# Substitutions in a nanobody against a bacterial AhpD family protein

The target was a bacterial alkylhydroperoxidase AhpD family core domain protein.

Target sequence: MSEFTLQTPDTAPGAARALLQGAQKQMGFVPNLYANLANAPAALEAYFGLSSQFDKTSFNPVERQVVLLTASVENGCEFCVAAHSMIARKMAKAPDDVVDALRNRTTVPDARLQALSSFTRSMVKERGWVAGAPLEAFLKAGFTHQQALEVVLGVSMKTLSNYANHLTGTLTNKEFSGEAWHRPA

Starting nanobody, numbered sequentially along the chain like the target: QVQLQESGGGLVQPGGSLRLSCSASGSDYFIGPMGWYRQALGKQRELVANIAFAGRTNYIDSVKGRFTISRDNAKNMVYLQMNSLKPEDTAVYFCNAGVNRGFFGPHPEEYWGQGTQVTVSS

All structures and effects on binding described here were computed, and however reasonable they seem, none was measured.

## Design 1: E109D

The starting nanobody served as the initial reference, the best design so far against which a new one was compared. E109D shortened an acidic residue in its CDR3 loop that had no steady contact with the target.

Predicted affinity decreased sharply, and the substitution was discarded. The variant could not be placed on the target with confidence. The contacts did not explain this, although the glutamate may have helped to shape the loop.

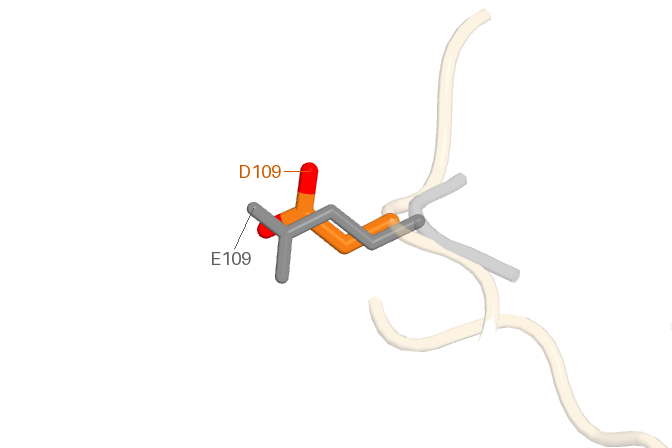
E109D, with no target residue near enough to draw; close-ups show the old side chain in gray, the new one in orange and target residues in blue. Each close-up shows one of several predicted models, with close polar atoms joined by dashes; the discussion ignores those that don't recur across predictions.

## Design 2: G32R

G32R put a long, positively charged side chain into CDR1, where the glycine had only grazed target Q26.

This was predicted to be severely damaging, so G32 stayed. No reliable binding pose emerged. Arginine may have been too large for the site, or the loop may have needed a backbone shape that glycine adopts more easily.

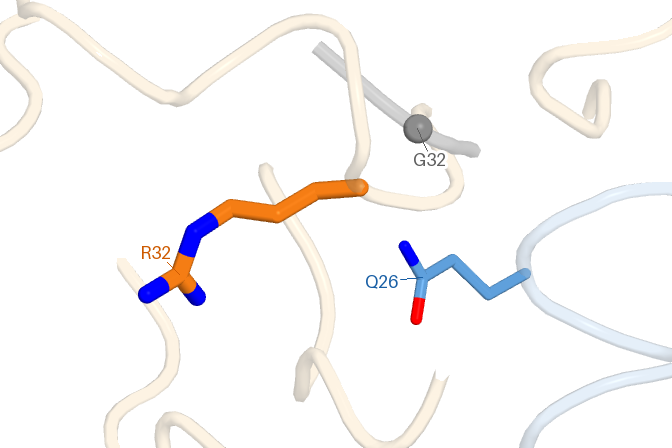
G32R beside target Q26.

## Design 3: N100S

N100 in CDR3 formed a hydrogen bond with target Q26. N100S replaced it with a shorter polar residue.

The substitution was predicted to be tolerated, but it offered no advantage and was not kept. S100 made no lasting target contact, while binder D28 gained a salt bridge with target R64. Either the original hydrogen bond contributed little or the new charge pair offset its loss.

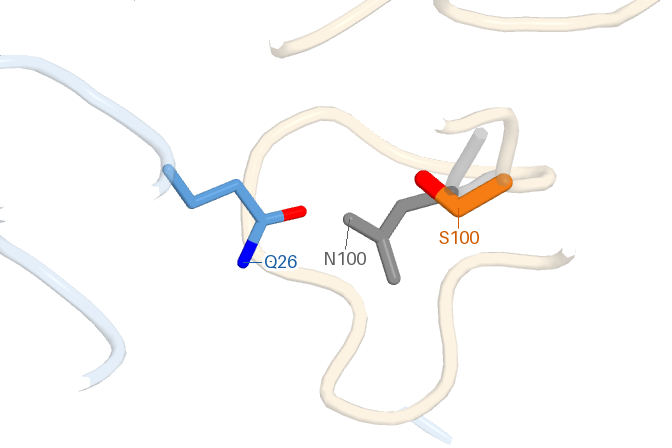
N100S with target Q26.

## Design 4: R101D

R101D reversed the charge of a CDR3 residue that lightly touched target D55.

A large decrease in predicted affinity followed, and the reference was unchanged. The complex no longer had a dependable pose. Placing one carboxylate near another probably introduced repulsion, which suggested that charge could matter even at a marginal contact.

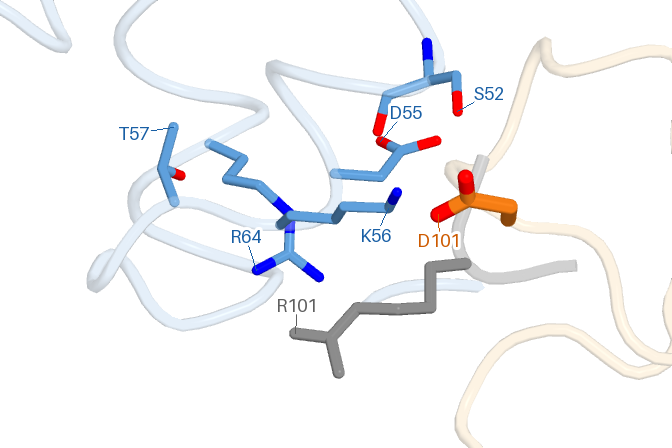
R101D, laid onto the earlier design's pose, with target S52, D55, K56, T57 and R64.

## Design 5: G102F

The next CDR3 residue, G102, used its backbone to hydrogen-bond with target D55. G102F added an aromatic ring there.

Predicted affinity decreased, and the design was set aside. F102 preserved the backbone bond and lay against target S51 and D55, but binder F103 lost its contact with target M27. The ring apparently gained little from these polar neighbours while disturbing a hydrophobic contact next door.

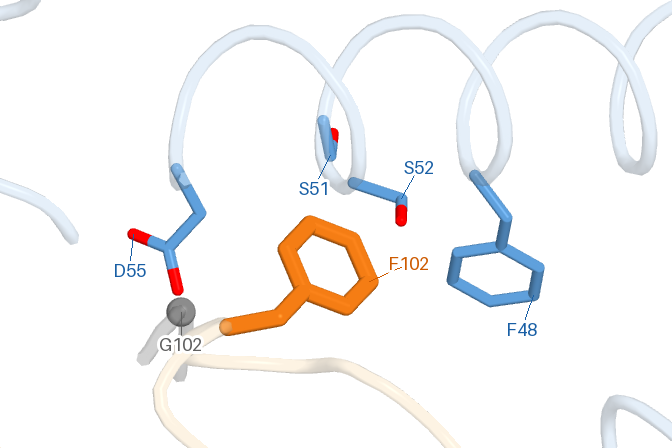
G102F among target F48, S51, S52 and D55.

## Design 6: G102K

G102K gave the same glycine, whose backbone bonded to target D55, a flexible side chain with a positive charge.

The substitution was predicted to be highly damaging and was dropped. Although lysine could in principle have paired with the aspartate, no convincing pose was found. Together with G102F, this suggested that the loop needed glycine's small size or backbone freedom here.

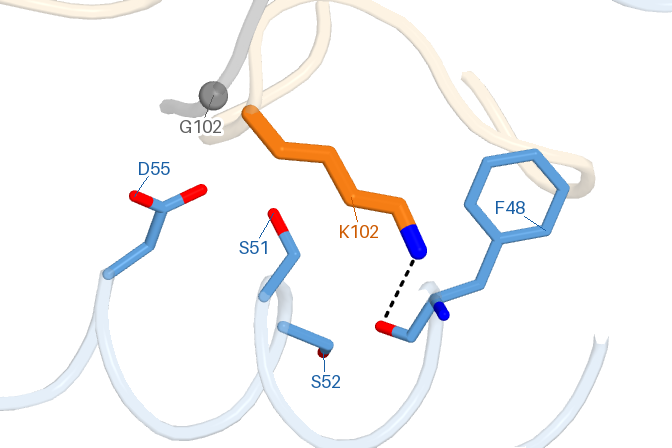
G102K near target F48, S51, S52 and D55.

## Design 7: G105S

G105S added a small hydroxyl-bearing side chain to another CDR3 glycine, this one hydrogen-bonded through its backbone to target Q26.

Predicted affinity increased, and this design became the reference. S105 kept the same bond, and the differences appeared elsewhere. Binder F30 gained contacts with target P61, I87 and A92, while binder F103 left target M86 and binder F104 lost its backbone bond to target Y34. Serine may have restricted the loop in a way that seated CDR1 better, an indirect benefit.

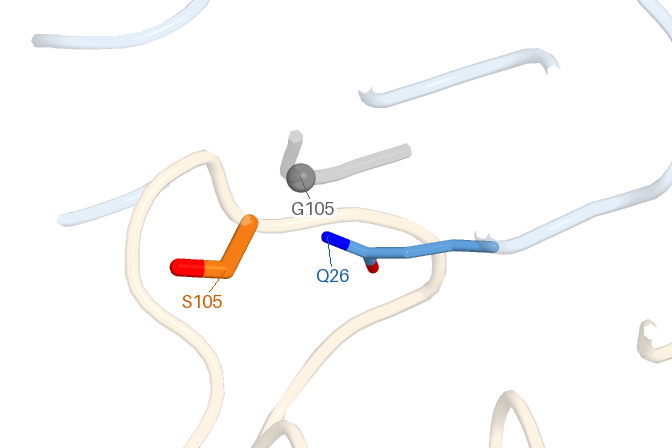
G105S next to target Q26.

## Design 8: G102N

In the new reference, G102 still made its backbone hydrogen bond to target D55. G102N introduced a compact amide at this position.

Predicted affinity decreased steeply, so the glycine remained. N102 retained the backbone bond, rested against D55 and added side-chain hydrogen bonds to target S51 and D55. Binder F103 also gained contacts with target Q26 and M86, and binder F104 with target P31. However, binder F30 came away from target P61, I87 and A92. Aromatic, charged and polar replacements had now all been unfavorable, probably because a side chain here altered how the loop sat. Extra hydrogen bonds did not compensate.

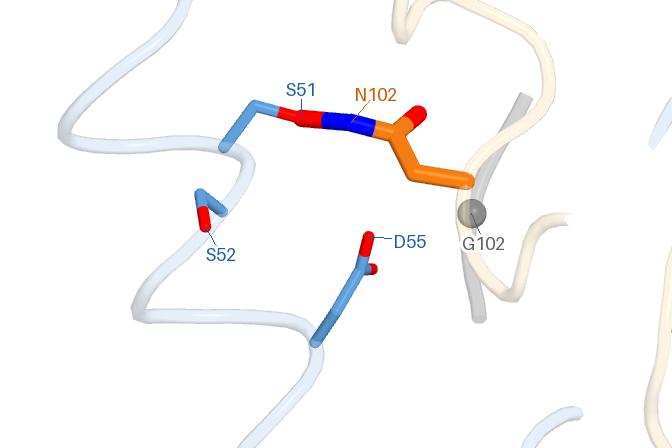
G102N with target S51, S52 and D55.

## Design 9: R101K

By this stage, binder R101 lay against target D55 and hydrogen-bonded to its backbone. Its own backbone bonded to target R64, whose positive charge was close by. R101K exchanged it for the other strongly basic residue.

Predicted affinity was essentially unchanged, and the reference kept arginine. K101 retained only the packing against D55. Binder F30 lost target P61, and the binder's framework residue N73 lost a backbone bond to target K93. Set beside R101D, the result suggested that positive charge mattered more than arginine's particular hydrogen bonds.

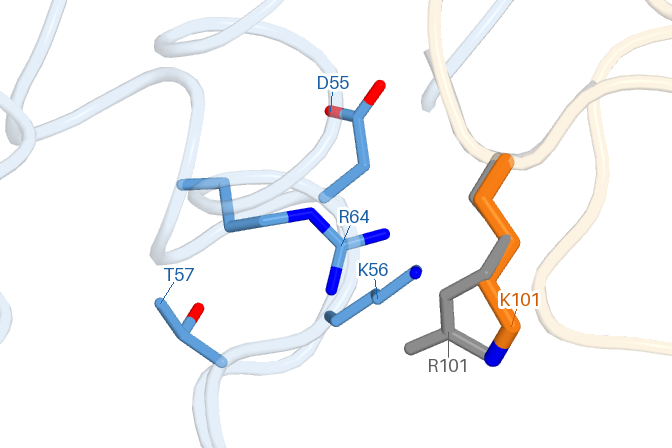
R101K alongside target D55, K56, T57 and R64.

## Design 10: F103Y

F103 in CDR3 nestled among target M27, I87, M91 and F176, a hydrophobic cluster. F103Y added a hydroxyl to the tip of its ring.

Small as it was, the substitution was predicted to be strongly damaging and was rejected. Y103 held on to I87 alone, and binder F30 lost target P61, I87 and A92. The cluster probably offered neither room nor a hydrogen-bond partner for the hydroxyl.

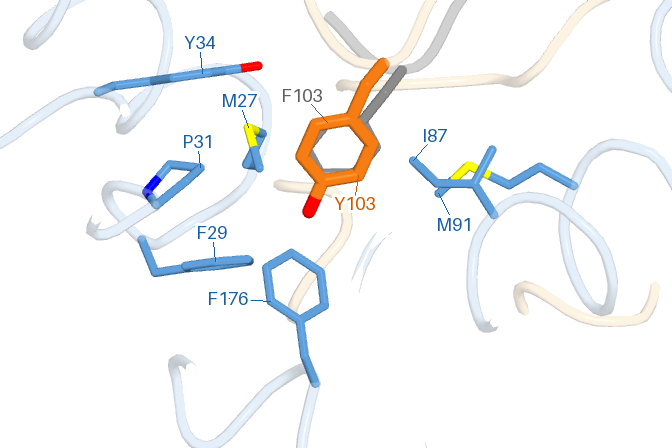
F103Y amid target M27, F29, P31, Y34, I87, M91 and F176.

## Design 11: F103P

F103P replaced the same phenylalanine, with its contacts to target M27, I87, M91 and F176, by a residue that constrains the backbone.

Here too the decrease in predicted affinity was large, and F103 was retained. The variant had no well-defined pose. Proline presumably could not fill the hydrophobic site and may also have bent the loop. Both substitutions pointed to a close fit for phenylalanine.

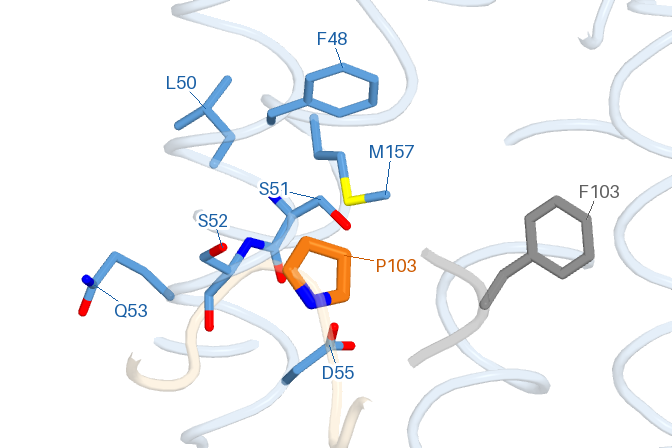
F103P, superimposed on the earlier design's pose, with target F48, L50, S51, S52, Q53, D55 and M157.

## Design 12: F53W

In CDR2, F53 touched target M86 and M91 and shared a backbone-to-backbone hydrogen bond with target Q26. F53W enlarged its ring system.

This was predicted to be advantageous, and it joined G105S in the reference. W53 preserved those interactions and also reached target M27, although binder N73 lost its backbone bond to target K93. Methionines are flexible and mould well to aromatic faces, so the broader indole probably covered this patch more fully.

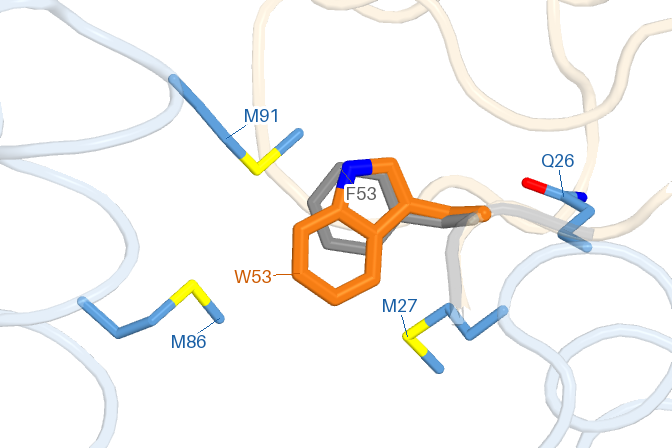
F53W against target Q26, M27, M86 and M91.

## Design 13: F104I

In the current reference, the CDR3 residue F104 contacted target G22, A23, Q26, Y34 and F48. F104I made it smaller and branched while keeping it hydrophobic.

Predicted affinity decreased, and the substitution was not carried forward. I104 touched A23, M27 and Y34 but missed G22, Q26 and F48, and the backbone bond from binder R101 to target R64 disappeared. Hydrophobicity alone seemed insufficient at a site that a flat ring could span.

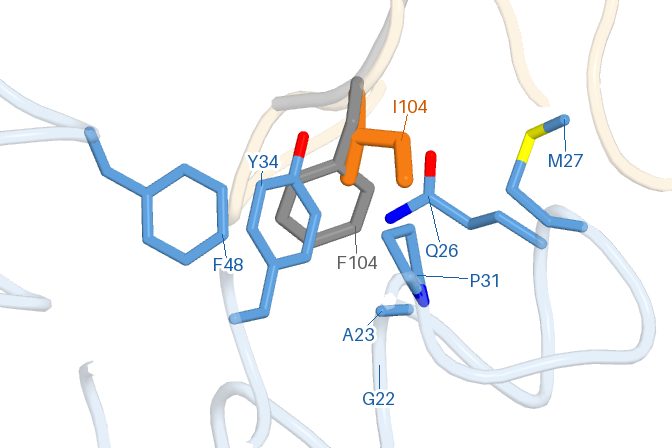
F104I with target G22, A23, Q26, M27, P31, Y34 and F48.

## Design 14: F104Y

F104Y added a hydroxyl to the ring that lay among target G22, A23, Q26, Y34 and F48.

Tyrosine was predicted to be tolerated, with no clear gain, so the reference kept phenylalanine. Y104 maintained all those contacts, added target M27 and hydrogen-bonded to the backbone of A23. Unlike at position 103, the hydroxyl found a partner, which may have just repaid the cost of removing it from water.

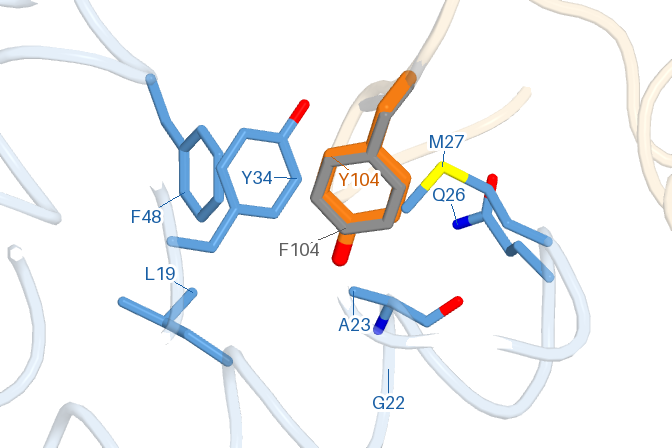
F104Y surrounded by target L19, G22, A23, Q26, M27, Y34 and F48.

## Design 15: D28N

D28 in CDR1 rested against target P61. D28N removed its charge while preserving its shape.

Predicted affinity held steady, and the reference stood. N28 made the same contact, which suggested that the negative charge was dispensable.

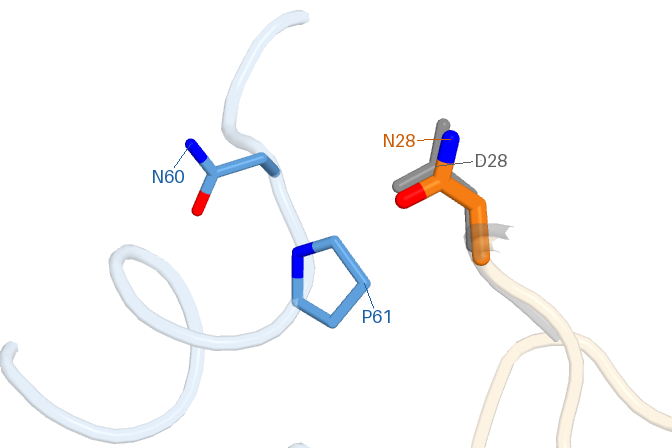
D28N near target N60 and P61.

## Design 16: D28Q

D28Q replaced that aspartate, in contact with target P61, with a longer neutral amide.

This substitution was also predicted to be tolerated and was not adopted. Q28 only brushed P61. Since neither charge nor length made an appreciable difference, the position probably contributed little.

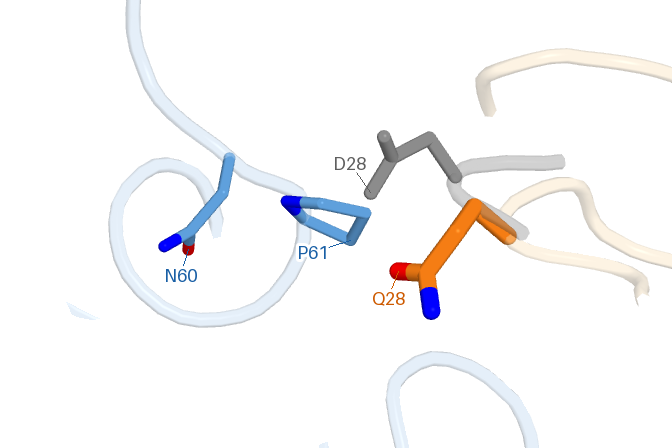
D28Q beside target N60 and P61.

## Design 17: P33L

P33 in CDR1 sat against target Q26. P33L substituted a larger hydrophobic side chain and restored the backbone NH group that proline lacks.

Predicted affinity increased, making this design the reference. L33 contacted target K25 and Q26, and its backbone formed hydrogen bonds with Q26, including one to that residue's backbone. Binder W53 gained target F29, binder F103 regained target M86, and binder F104 recovered its backbone bond to target Y34. In exchange, binder A52 lost target M27, while binder N100 and R101 lost their bonds to target Q26 and R64, respectively. The freed backbone and the leucine's reach may both have helped.

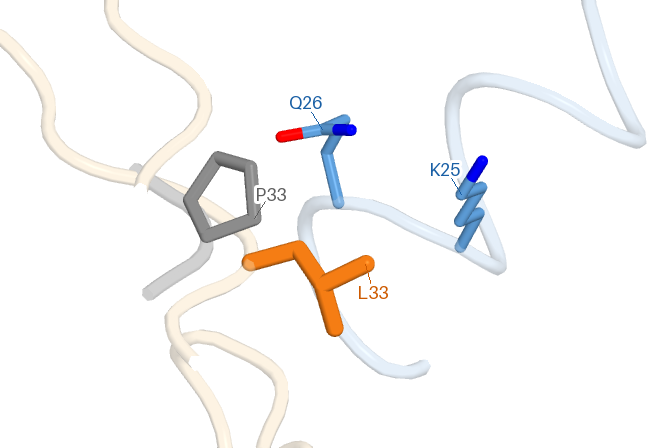
P33L with target K25 and Q26.

## The final design

The best design combined G105S, F53W and P33L. Its predicted affinity was far higher than that of the starting nanobody, and its interface was modelled with confidence.

Final sequence: QVQLQESGGGLVQPGGSLRLSCSASGSDYFIGLMGWYRQALGKQRELVANIAWAGRTNYIDSVKGRFTISRDNAKNMVYLQMNSLKPEDTAVYFCNAGVNRGFFSPHPEEYWGQGTQVTVSS

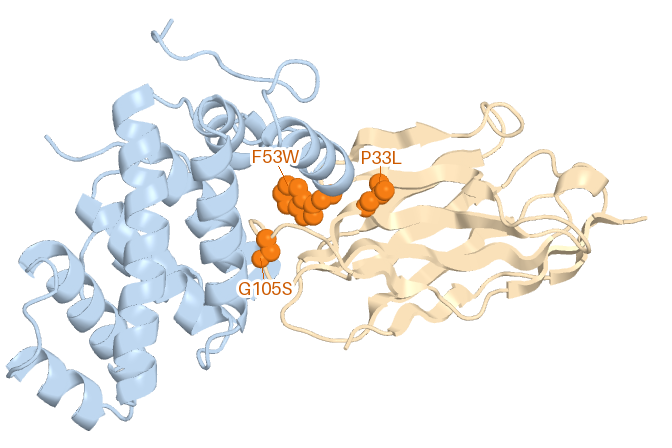
The whole final complex, with the target in pale blue, the binder in pale orange and side chains that differ from the start as orange spheres.

## What this target wants from a binder

The predictions favored aromatic coverage of the target's methionine-rich surface. Binder F103 fitted among target M27, M86, I87, M91 and F176, tryptophan at binder position 53 covered M27, F29, M86 and M91, and binder F30 touched M91. Binder position 104 suited phenylalanine or tyrosine. Its partners shifted between models, ending as target Y34, Y47, S51, A83, H84 and I87, so the preference for a ring was clearer than its exact placement.

Backbone hydrogen bonds supported this packing, linking binder L33 and W53 to target Q26 and binder A54 to target M27. Leucine was favored over proline at binder position 33. Near target D55, the predictions favored a basic residue at binder position 101, glycine at 102 and serine at 105, which hydrogen-bonded to D55 in the final model. Binder positions 28 and 100 accepted the polar replacements tried.

The predictions argued against replacing binder G102, and against aspartate at 101, tyrosine or proline at 103, isoleucine at 104 and arginine at 32. They also favored keeping binder E109, even though it had no steady contact with the target.